Client: Which surface of the target does this nanobody cover? The target is a GreA/GreB transcription elongation factor from Clostridia, apparently just its C-terminal domain.

Target: MLKDAEVINEEDVQTTEVNVGTTVRIQDLETDEEFSYKIVGTTEADPLNNKISNASPVGKALIGNKVGDEVEIEAPAGKISYKVLAIKK

Starting nanobody: QVQLVESGGGLVQAGGSLRLSCAASGFTISTRAGAWYRQAPGKEREWVAAISANGGITRYADSVKGRFTISRDNAKNTVYLQMNSLKPEDTAVYYCNVRPPPAFDGAPPYWGQGTQVTVSA

Predicted starting complex, target first:
């Protein structure tokens, strides 16, 4: 089925979506603090080693977003916003 | 019991200074970002300042830049807001908030009860 290898450049990285198995760098929009996480299934979650579940509030909200997207999570105590800075497979 | 308690508010004349404290008990703030918000009567709560967990990054709303300084002392489990050159428009209830990093399931932040700051003309 696959016929040719294609050259991947920085613009192709920007079209990649956050999904299970990807590593995402995000920025907290209140503090500008940056975090890098691998998105994993719930049984593989390990917050101390920067692995977050795709089912967690933050992990779920990140799924499907691209570089440059802002993600808002509404919680009873307020809103939390992150910006997707980079995605790696 | 888990508590986050603001103190240091009061009545001050325009041009004056106040230092707010936000002390946590029953939990440790060293991995949590800190922030101050304020709410004037009849208005929505607005963000004022934020500080990263280790204190290395600080940010301010445009309306307070150059006048307010956020800081923290993780050994004392406390976040501070130094407010200088106060104006009547700074009058509000000030709330402290500390929240976990994203890896901890996006748990809601802890909030204090608020401390009143009143700046007279």
């Amino acid at each position: 089925m696959l016929k040719d290898a294609e050259v991947i450049n920085e613009e192709d990285v920007q079209t990649t979506e956050v999904n299970v198995g990807t590593t995402v760098r995000i920025q907290d929009l209140e503090t500008d603090e940056e975090f890098s996480y691998k998105i994993v299934g719930t049984t593989e979650a390990d917050p101390l080693n920067n692995k977050i579940s795709n089912a967690s509030p933050v992990g779920k909200a990140l799924i499907g977003n691209k570089v440059g997207d802002e993600v808002e999570i509404e919680a009873p105590a307020g809103k939390i916003s992150y910006k997707v800075l980079a995605i790696k497979k | 019991q888990v508590q986050l308690v603001e103190s240091g508010g009061g009545l001050v004349q325009a041009g004056g200074s106040l230092r707010l404290s936000c002390a946590a008990s029953g939990f440790t703030i060293s991995t949590r970002a800190g922030a101050w918000y304020r709410q004037a009567p009849g208005k929505e709560r607005e963000w004022v300042a934020a500080i990263s967990a280790n204190g290395g990054i600080t940010r301010y709303a445009d309306s307070v830049k150059g006048r307010f300084t956020i800081s923290r002392d993780n050994a004392k489990n406390t976040v501070y807001l130094q407010m200088n050159s106060l104006k009547p428009e700074d009058t509000a209830v000030y709330y402290c908030n500390v929240r976990p990093p994203p890896a901890f399931d996006g748990a809601p932040p802890y909030w204090g009860q608020g401390t009143q700051v009143t700046v007279s003309a």

Consultant: It covers an acidic loop and strand running from D28 to E33, and a neighboring nonpolar surface that includes F35, Y37, P47, P57, V58 and I80. The binder's CDR2 and framework face the acidic stretch, while CDR3 lies mostly across the nonpolar part. Numbering is sequential along each chain, with no antibody scheme. Every structure and binding effect here is computed, with no binder made or measured.

Client: Each round modifies the parent, the best design so far. What does the binder substitution S52L do in CDR2?

Consultant: It is predicted to weaken binding sharply. The small serine rests against target E33, whereas the leucine variant cannot be placed reliably. A bulky nonpolar group may fit poorly beside that acid.

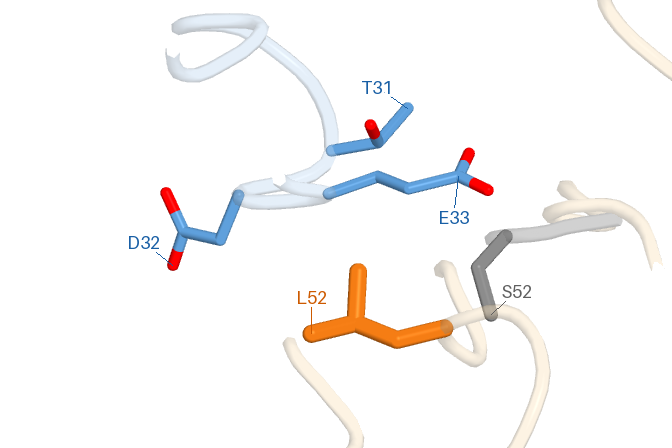
Binder S52L near target T31, D32 and E33, with the old side chain gray, the new one orange and target residues blue. Here and below, any dashes link polar atoms that lie close in one sampled model; a bond that most other predictions lack is treated as absent in the text.

Client: And P101L, in CDR3?

Consultant: This is predicted to strengthen binding, and becomes the parent. Both residues lie against target F35, but leucine may cover the ring better or free the loop's backbone. Elsewhere, binder P109 gains contact with target A75, and binder I57 leaves target D32.

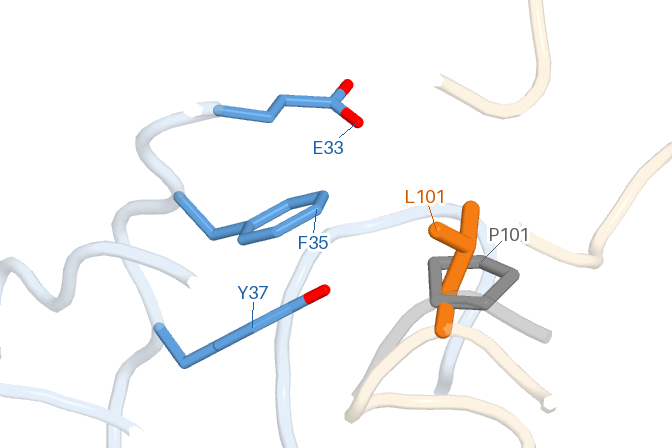
Binder P101L with target E33, F35 and Y37.

Client: What about A50G in CDR2, with L101F and D105N in CDR3?

Consultant: Predicted binding is much weaker, and the pose becomes uncertain. In the parent, A50 touches target E30 and T31, L101 meets target F35, and D105 lies against target P57 and V58, hydrogen bonding to the V58 backbone. Any of these could be the costly one to disturb.

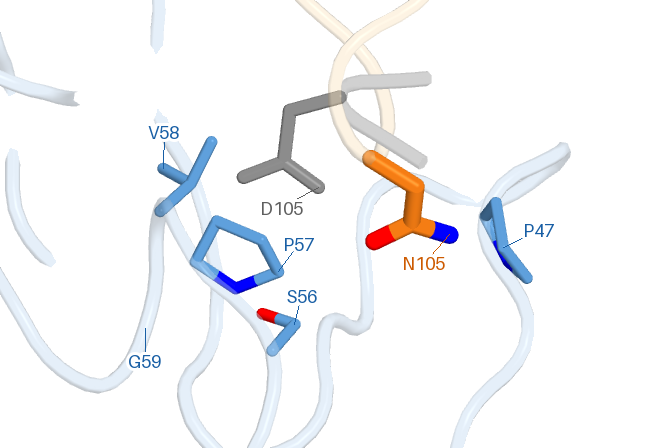
Binder D105N with target P47, S56, P57, V58 and G59.

Client: Suppose CDR2 takes A53R alone?

Consultant: That is predicted to weaken binding greatly. Alanine only grazes target E33, and arginine forms a salt bridge with it. Binder I57 and F104 pick up target D32 and L48 respectively, while binder P109 loses target A75. These contacts do not explain so large a drop.

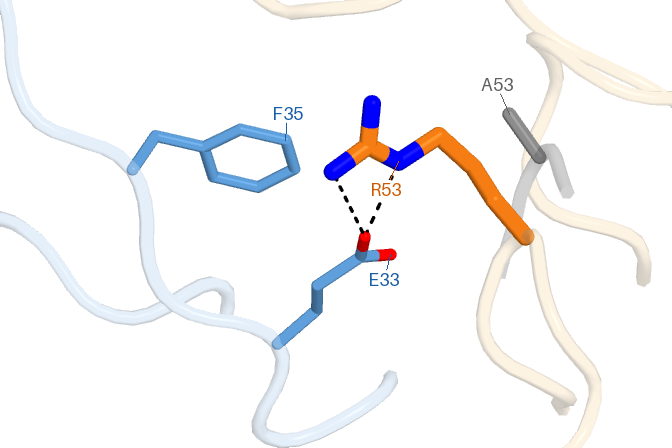
Binder A53R with target E33 and F35.

Client: And A53R with G56S in CDR2 and P109I in CDR3?

Consultant: Predicted binding is about unchanged, so the parent stays. R53 bridges to target E33 and adds a backbone hydrogen bond, while position 56 has no steady contact either way. Where proline touches target A75 and A77, isoleucine reaches A75, G78 and I80. That nonpolar contact may offset a cost of the arginine, though it is not isolated.

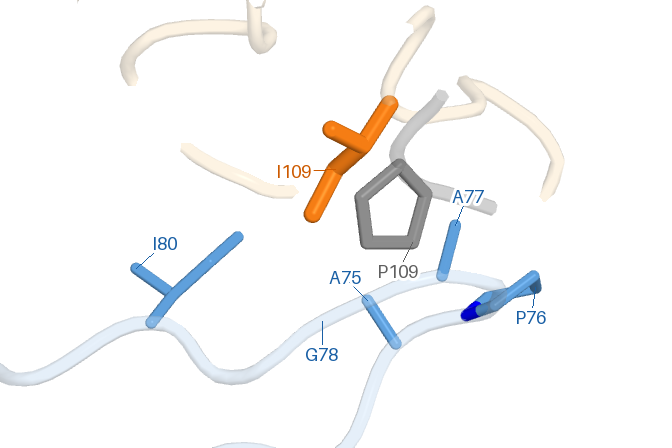
Binder P109I with target A75, P76, A77, G78 and I80.

Client: How does S52T fare with L101P and F104Y?

Consultant: The combination is expected to weaken binding substantially. In CDR2, threonine sits closer to target E33 than serine does, but binder I57 loses that residue. In CDR3, position 101 still meets target F35 and position 104 still meets target P47. Undoing the earlier leucine gain probably contributes.

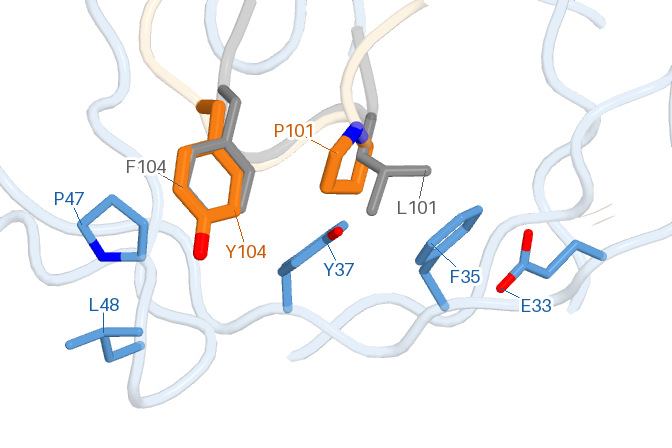
Binder L101P and F104Y with target E33, F35, Y37, P47 and L48.

Client: What if CDR2 takes A50L, I57L and R59Y?

Consultant: Binding is predicted to weaken drastically, with no dependable pose. The parent's R59 forms a salt bridge with target D32 and hydrogen bonds to the backbone of target L29 and E30, a network tyrosine is unlikely to reproduce. Leucine 50 might also crowd target E30 and T31, and I57's contact with target E33 is at stake too.

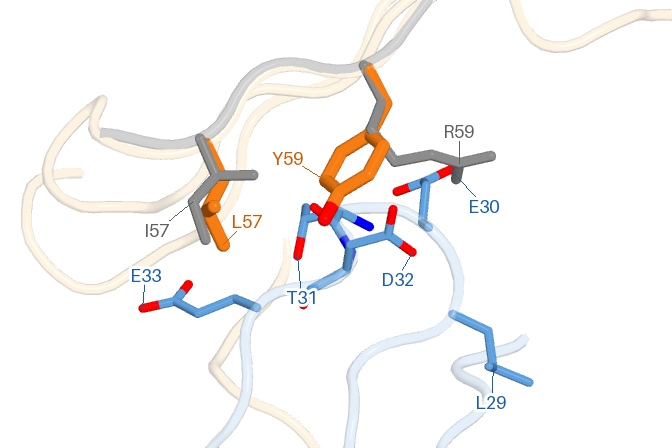
Binder R59Y and I57L, overlaid on the parent's pose, with target L29 through E33.

Client: And R99L, P100A and A103I in CDR3?

Consultant: The prediction is far weaker binding and an unresolved placement. Leucine cannot replace R99's salt bridges to target D28 and E30, which makes it a plausible culprit. However, P100, just brushing target Y82, may shape the loop, and A103 sits against target Y37 and P47.

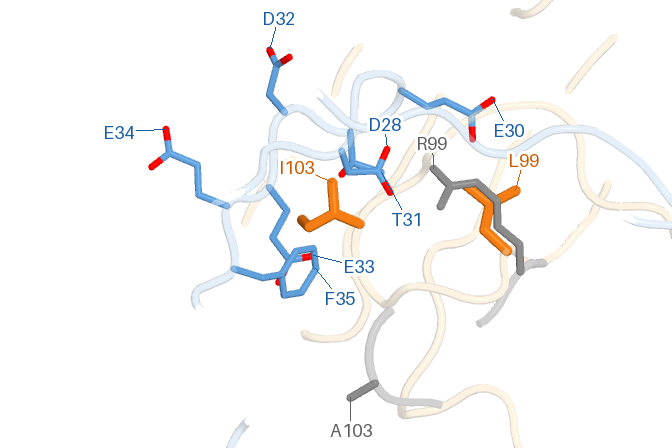
Binder A103I and R99L, overlaid on the parent's pose, with target D28 and E30 through F35.

Client: What happens when A53R is paired with P108G in CDR3?

Consultant: A large weakening of binding is predicted. Arginine again makes its salt bridge and backbone hydrogen bond to target E33, and neither proline nor glycine at 108 holds a steady contact. The interface shows no clear cause.

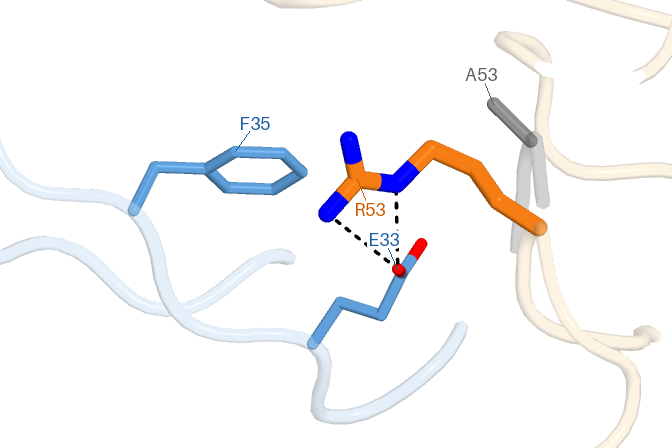
Binder A53R beside target E33 and F35.

Client: How about I57P in CDR2?

Consultant: It is predicted to weaken binding. The contact shifts from target E33 to D32, and although binder W47 gains a hydrogen bond to target E30, binder P109 loses target A75. Proline's constrained backbone may slightly reposition the binder.

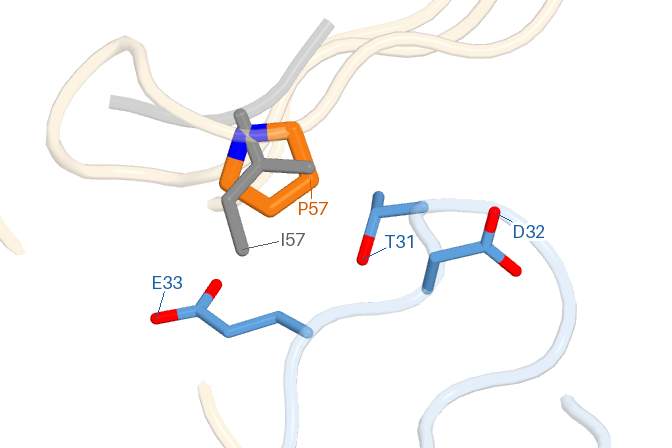
Binder I57P with target T31, D32 and E33.

Client: And A103F with D105H in CDR3?

Consultant: Modelled binding comes out weaker. Phenylalanine keeps target Y37 and P47 and adds D46 and I52, but binder F104 loses P47. Histidine reaches target I73 and I80, while giving up P57 and the aspartate's hydrogen bond to V58. The larger rings may displace the loop more than their new contacts repay.

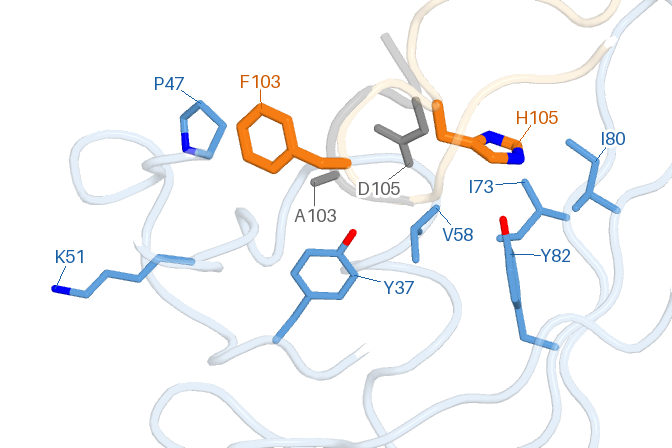
Binder D105H and A103F with target Y37, P47, K51, V58, I73, I80 and Y82.

Client: What do D105V and P109I do together in CDR3?

Consultant: They are predicted to strengthen binding greatly, giving a new parent. Valine gives up the hydrogen bond but keeps target P57 and V58 and adds I80. Isoleucine trades target A75 for G78 and I80, retaining A77. Replacing a charge with a compact hydrocarbon plausibly suits this greasy patch, as does the isoleucine's reach, but the credit belongs to the pair.

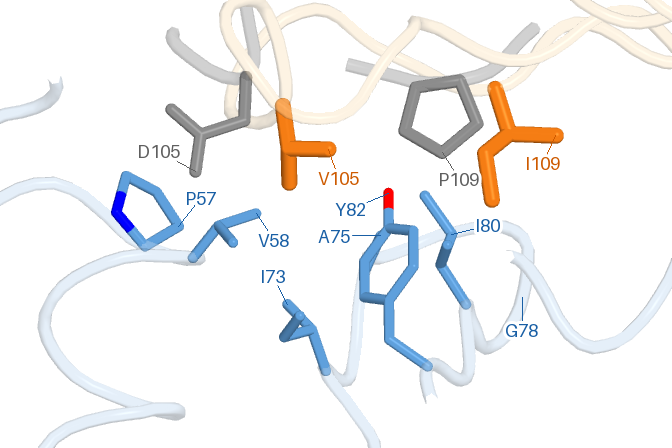
Binder D105V and P109I with target P57, V58, I73, A75, G78, I80 and Y82.

Client: What about A35R, in the binder's CDR1?

Consultant: Expect much weaker binding. Alanine scarcely reaches target E30, and arginine forms a salt bridge with it. But binder R59 and W111 lose hydrogen bonds to the backbone of target L29 and A77 respectively, and binder I109 leaves target I80. The long side chain probably crowds a site that binder R99 already serves.

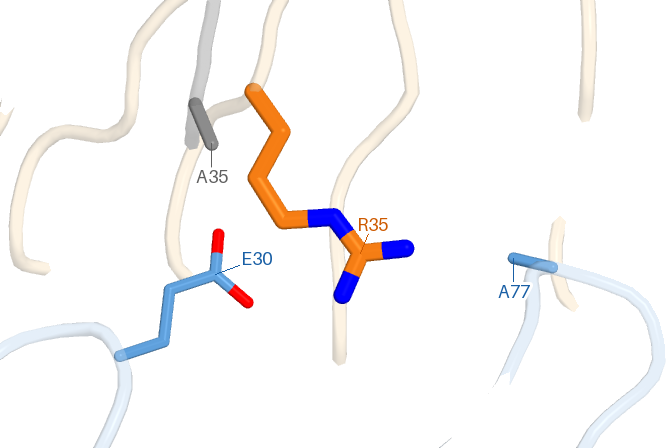
Binder A35R with target E30 and A77.

Client: And F104Y by itself?

Consultant: It makes no appreciable difference to predicted binding, so phenylalanine stays. In this parent F104 has no steady contact, while tyrosine rests on target P47. This part of CDR3 seems to accept either ring.

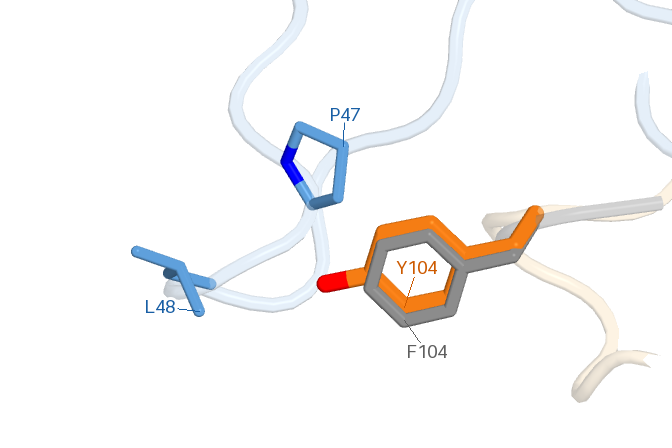
Binder F104Y with target P47 and L48.

Client: What does A50V do in CDR2?

Consultant: The substitution is predicted to weaken binding. Valine touches target E30 and T31 as alanine does, but binder W47 loses E30 and binder R59 loses its hydrogen bond to target L29. The extra bulk seems to push its neighbors away.

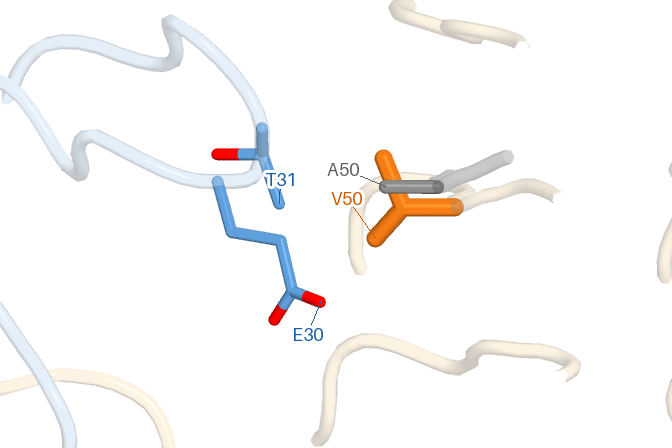
Binder A50V with target E30 and T31.

Client: And R32Y in the binder's CDR1, with A53R?

Consultant: Predicted binding weakens here. Neither residue at binder position 32 contacts the target steadily. R53 makes its salt bridge and backbone hydrogen bond to target E33, and binder I109 gains a backbone hydrogen bond with target P76. The contacts leave the decline unexplained.

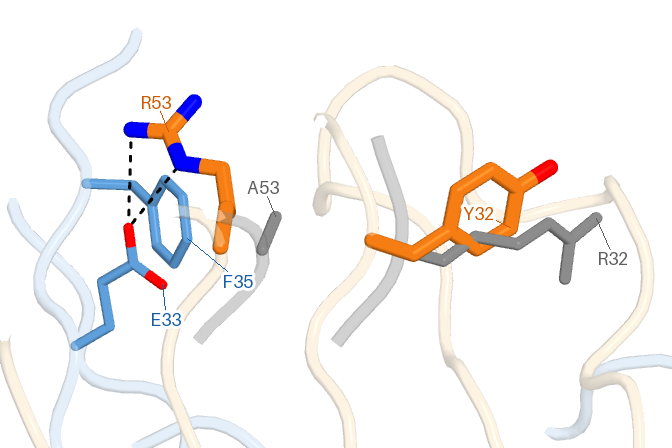
Binder A53R and R32Y with target E33 and F35.

Client: How do R99K and P100Y fare in CDR3?

Consultant: They are predicted to weaken binding severely, and no trustworthy pose emerges. Lysine keeps the charge but lacks the broad guanidinium group with which R99 can span target D28 and E30. Tyrosine also replaces a rigid proline at the edge of target Y82, so either substitution could be responsible.

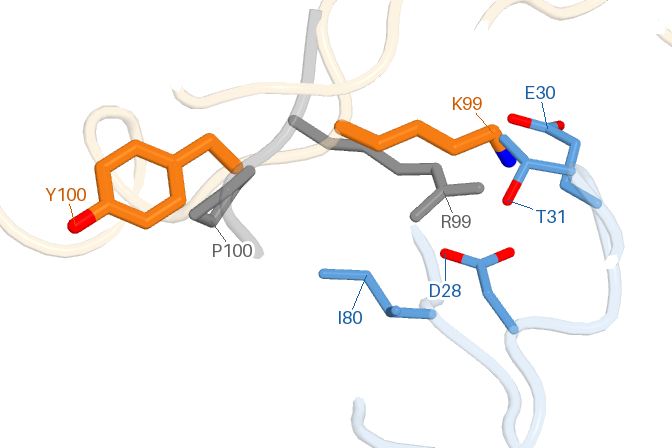
Binder R99K and P100Y, overlaid on the parent's pose, with target D28, E30, T31 and I80.

Client: What about A53R with G106S and P108G?

Consultant: This set is predicted to strengthen binding and is carried forward. R53 engages target E33 through a salt bridge and a backbone hydrogen bond. In CDR3, S106 brushes target P76 as well as glycine's partner P57, and G108 comes near target A75 and P76, where proline has no steady contact. Binder I109 gains a backbone hydrogen bond with P76 and binder Y37 lies closer to target E30, though binder V105 leaves target I80. Since A53R with P108G fares poorly on the earlier parent, the benefit may depend on S106, on V105 and I109, or on the whole loop.

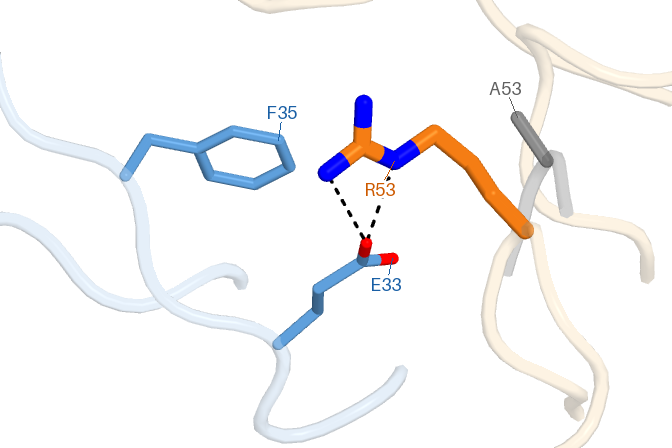
Binder A53R next to target E33 and F35.

Client: Which design is best overall?

Consultant: This last one, which carries A53R, P101L, D105V, G106S, P108G and P109I. It has a confidently modelled interface and is predicted to bind far more strongly than the start.

Final nanobody: QVQLVESGGGLVQAGGSLRLSCAASGFTISTRAGAWYRQAPGKEREWVAAISRNGGITRYADSVKGRFTISRDNAKNTVYLQMNSLKPEDTAVYYCNVRPLPAFVSAGIYWGQGTQVTVSA

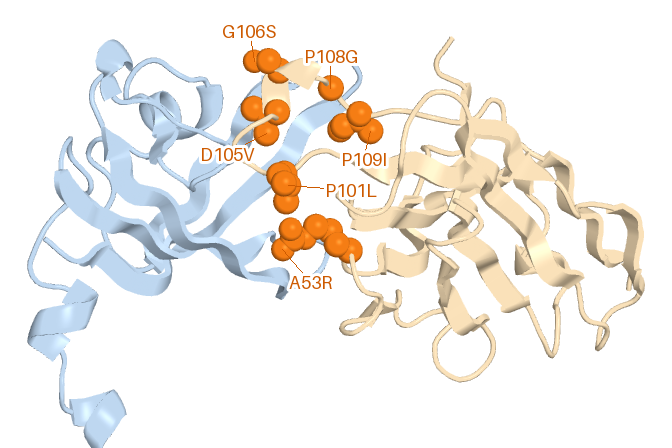
The whole final complex, with the target pale blue, the binder pale orange and side chains that differ from the start as orange spheres.

Client: So what does this target want from a binder?

Consultant: At the acidic stretch, the predictions favor keeping binder R99 against target D28 and E30, and binder R59 against target D32 and the nearby backbone, although neither is varied alone. Framework Y37 and W47 help enclose target E30. Around them, the preference is for small residues at binder 35, 50 and 52, and isoleucine over proline at 57.

On the nonpolar surface, they favor aliphatic CDR3 side chains: L101 on target F35, and V105 together with I109, on target P57 and V58 and on A77, G78 and I80 respectively. Binder P102, never varied, nestles among target I26, F35, Y37, V58 and Y82. Binder A103 adds a backbone hydrogen bond to target Y37, while 104 accepts phenylalanine or tyrosine.

They disfavor extra bulk near target E30, the pairing of larger rings at binder 103 and 105, and adding a charge merely because an acid is nearby. Arginine at binder 35 or 53 forms a salt bridge yet alone is predicted to weaken binding, and R53 is favored only alongside the reworked CDR3.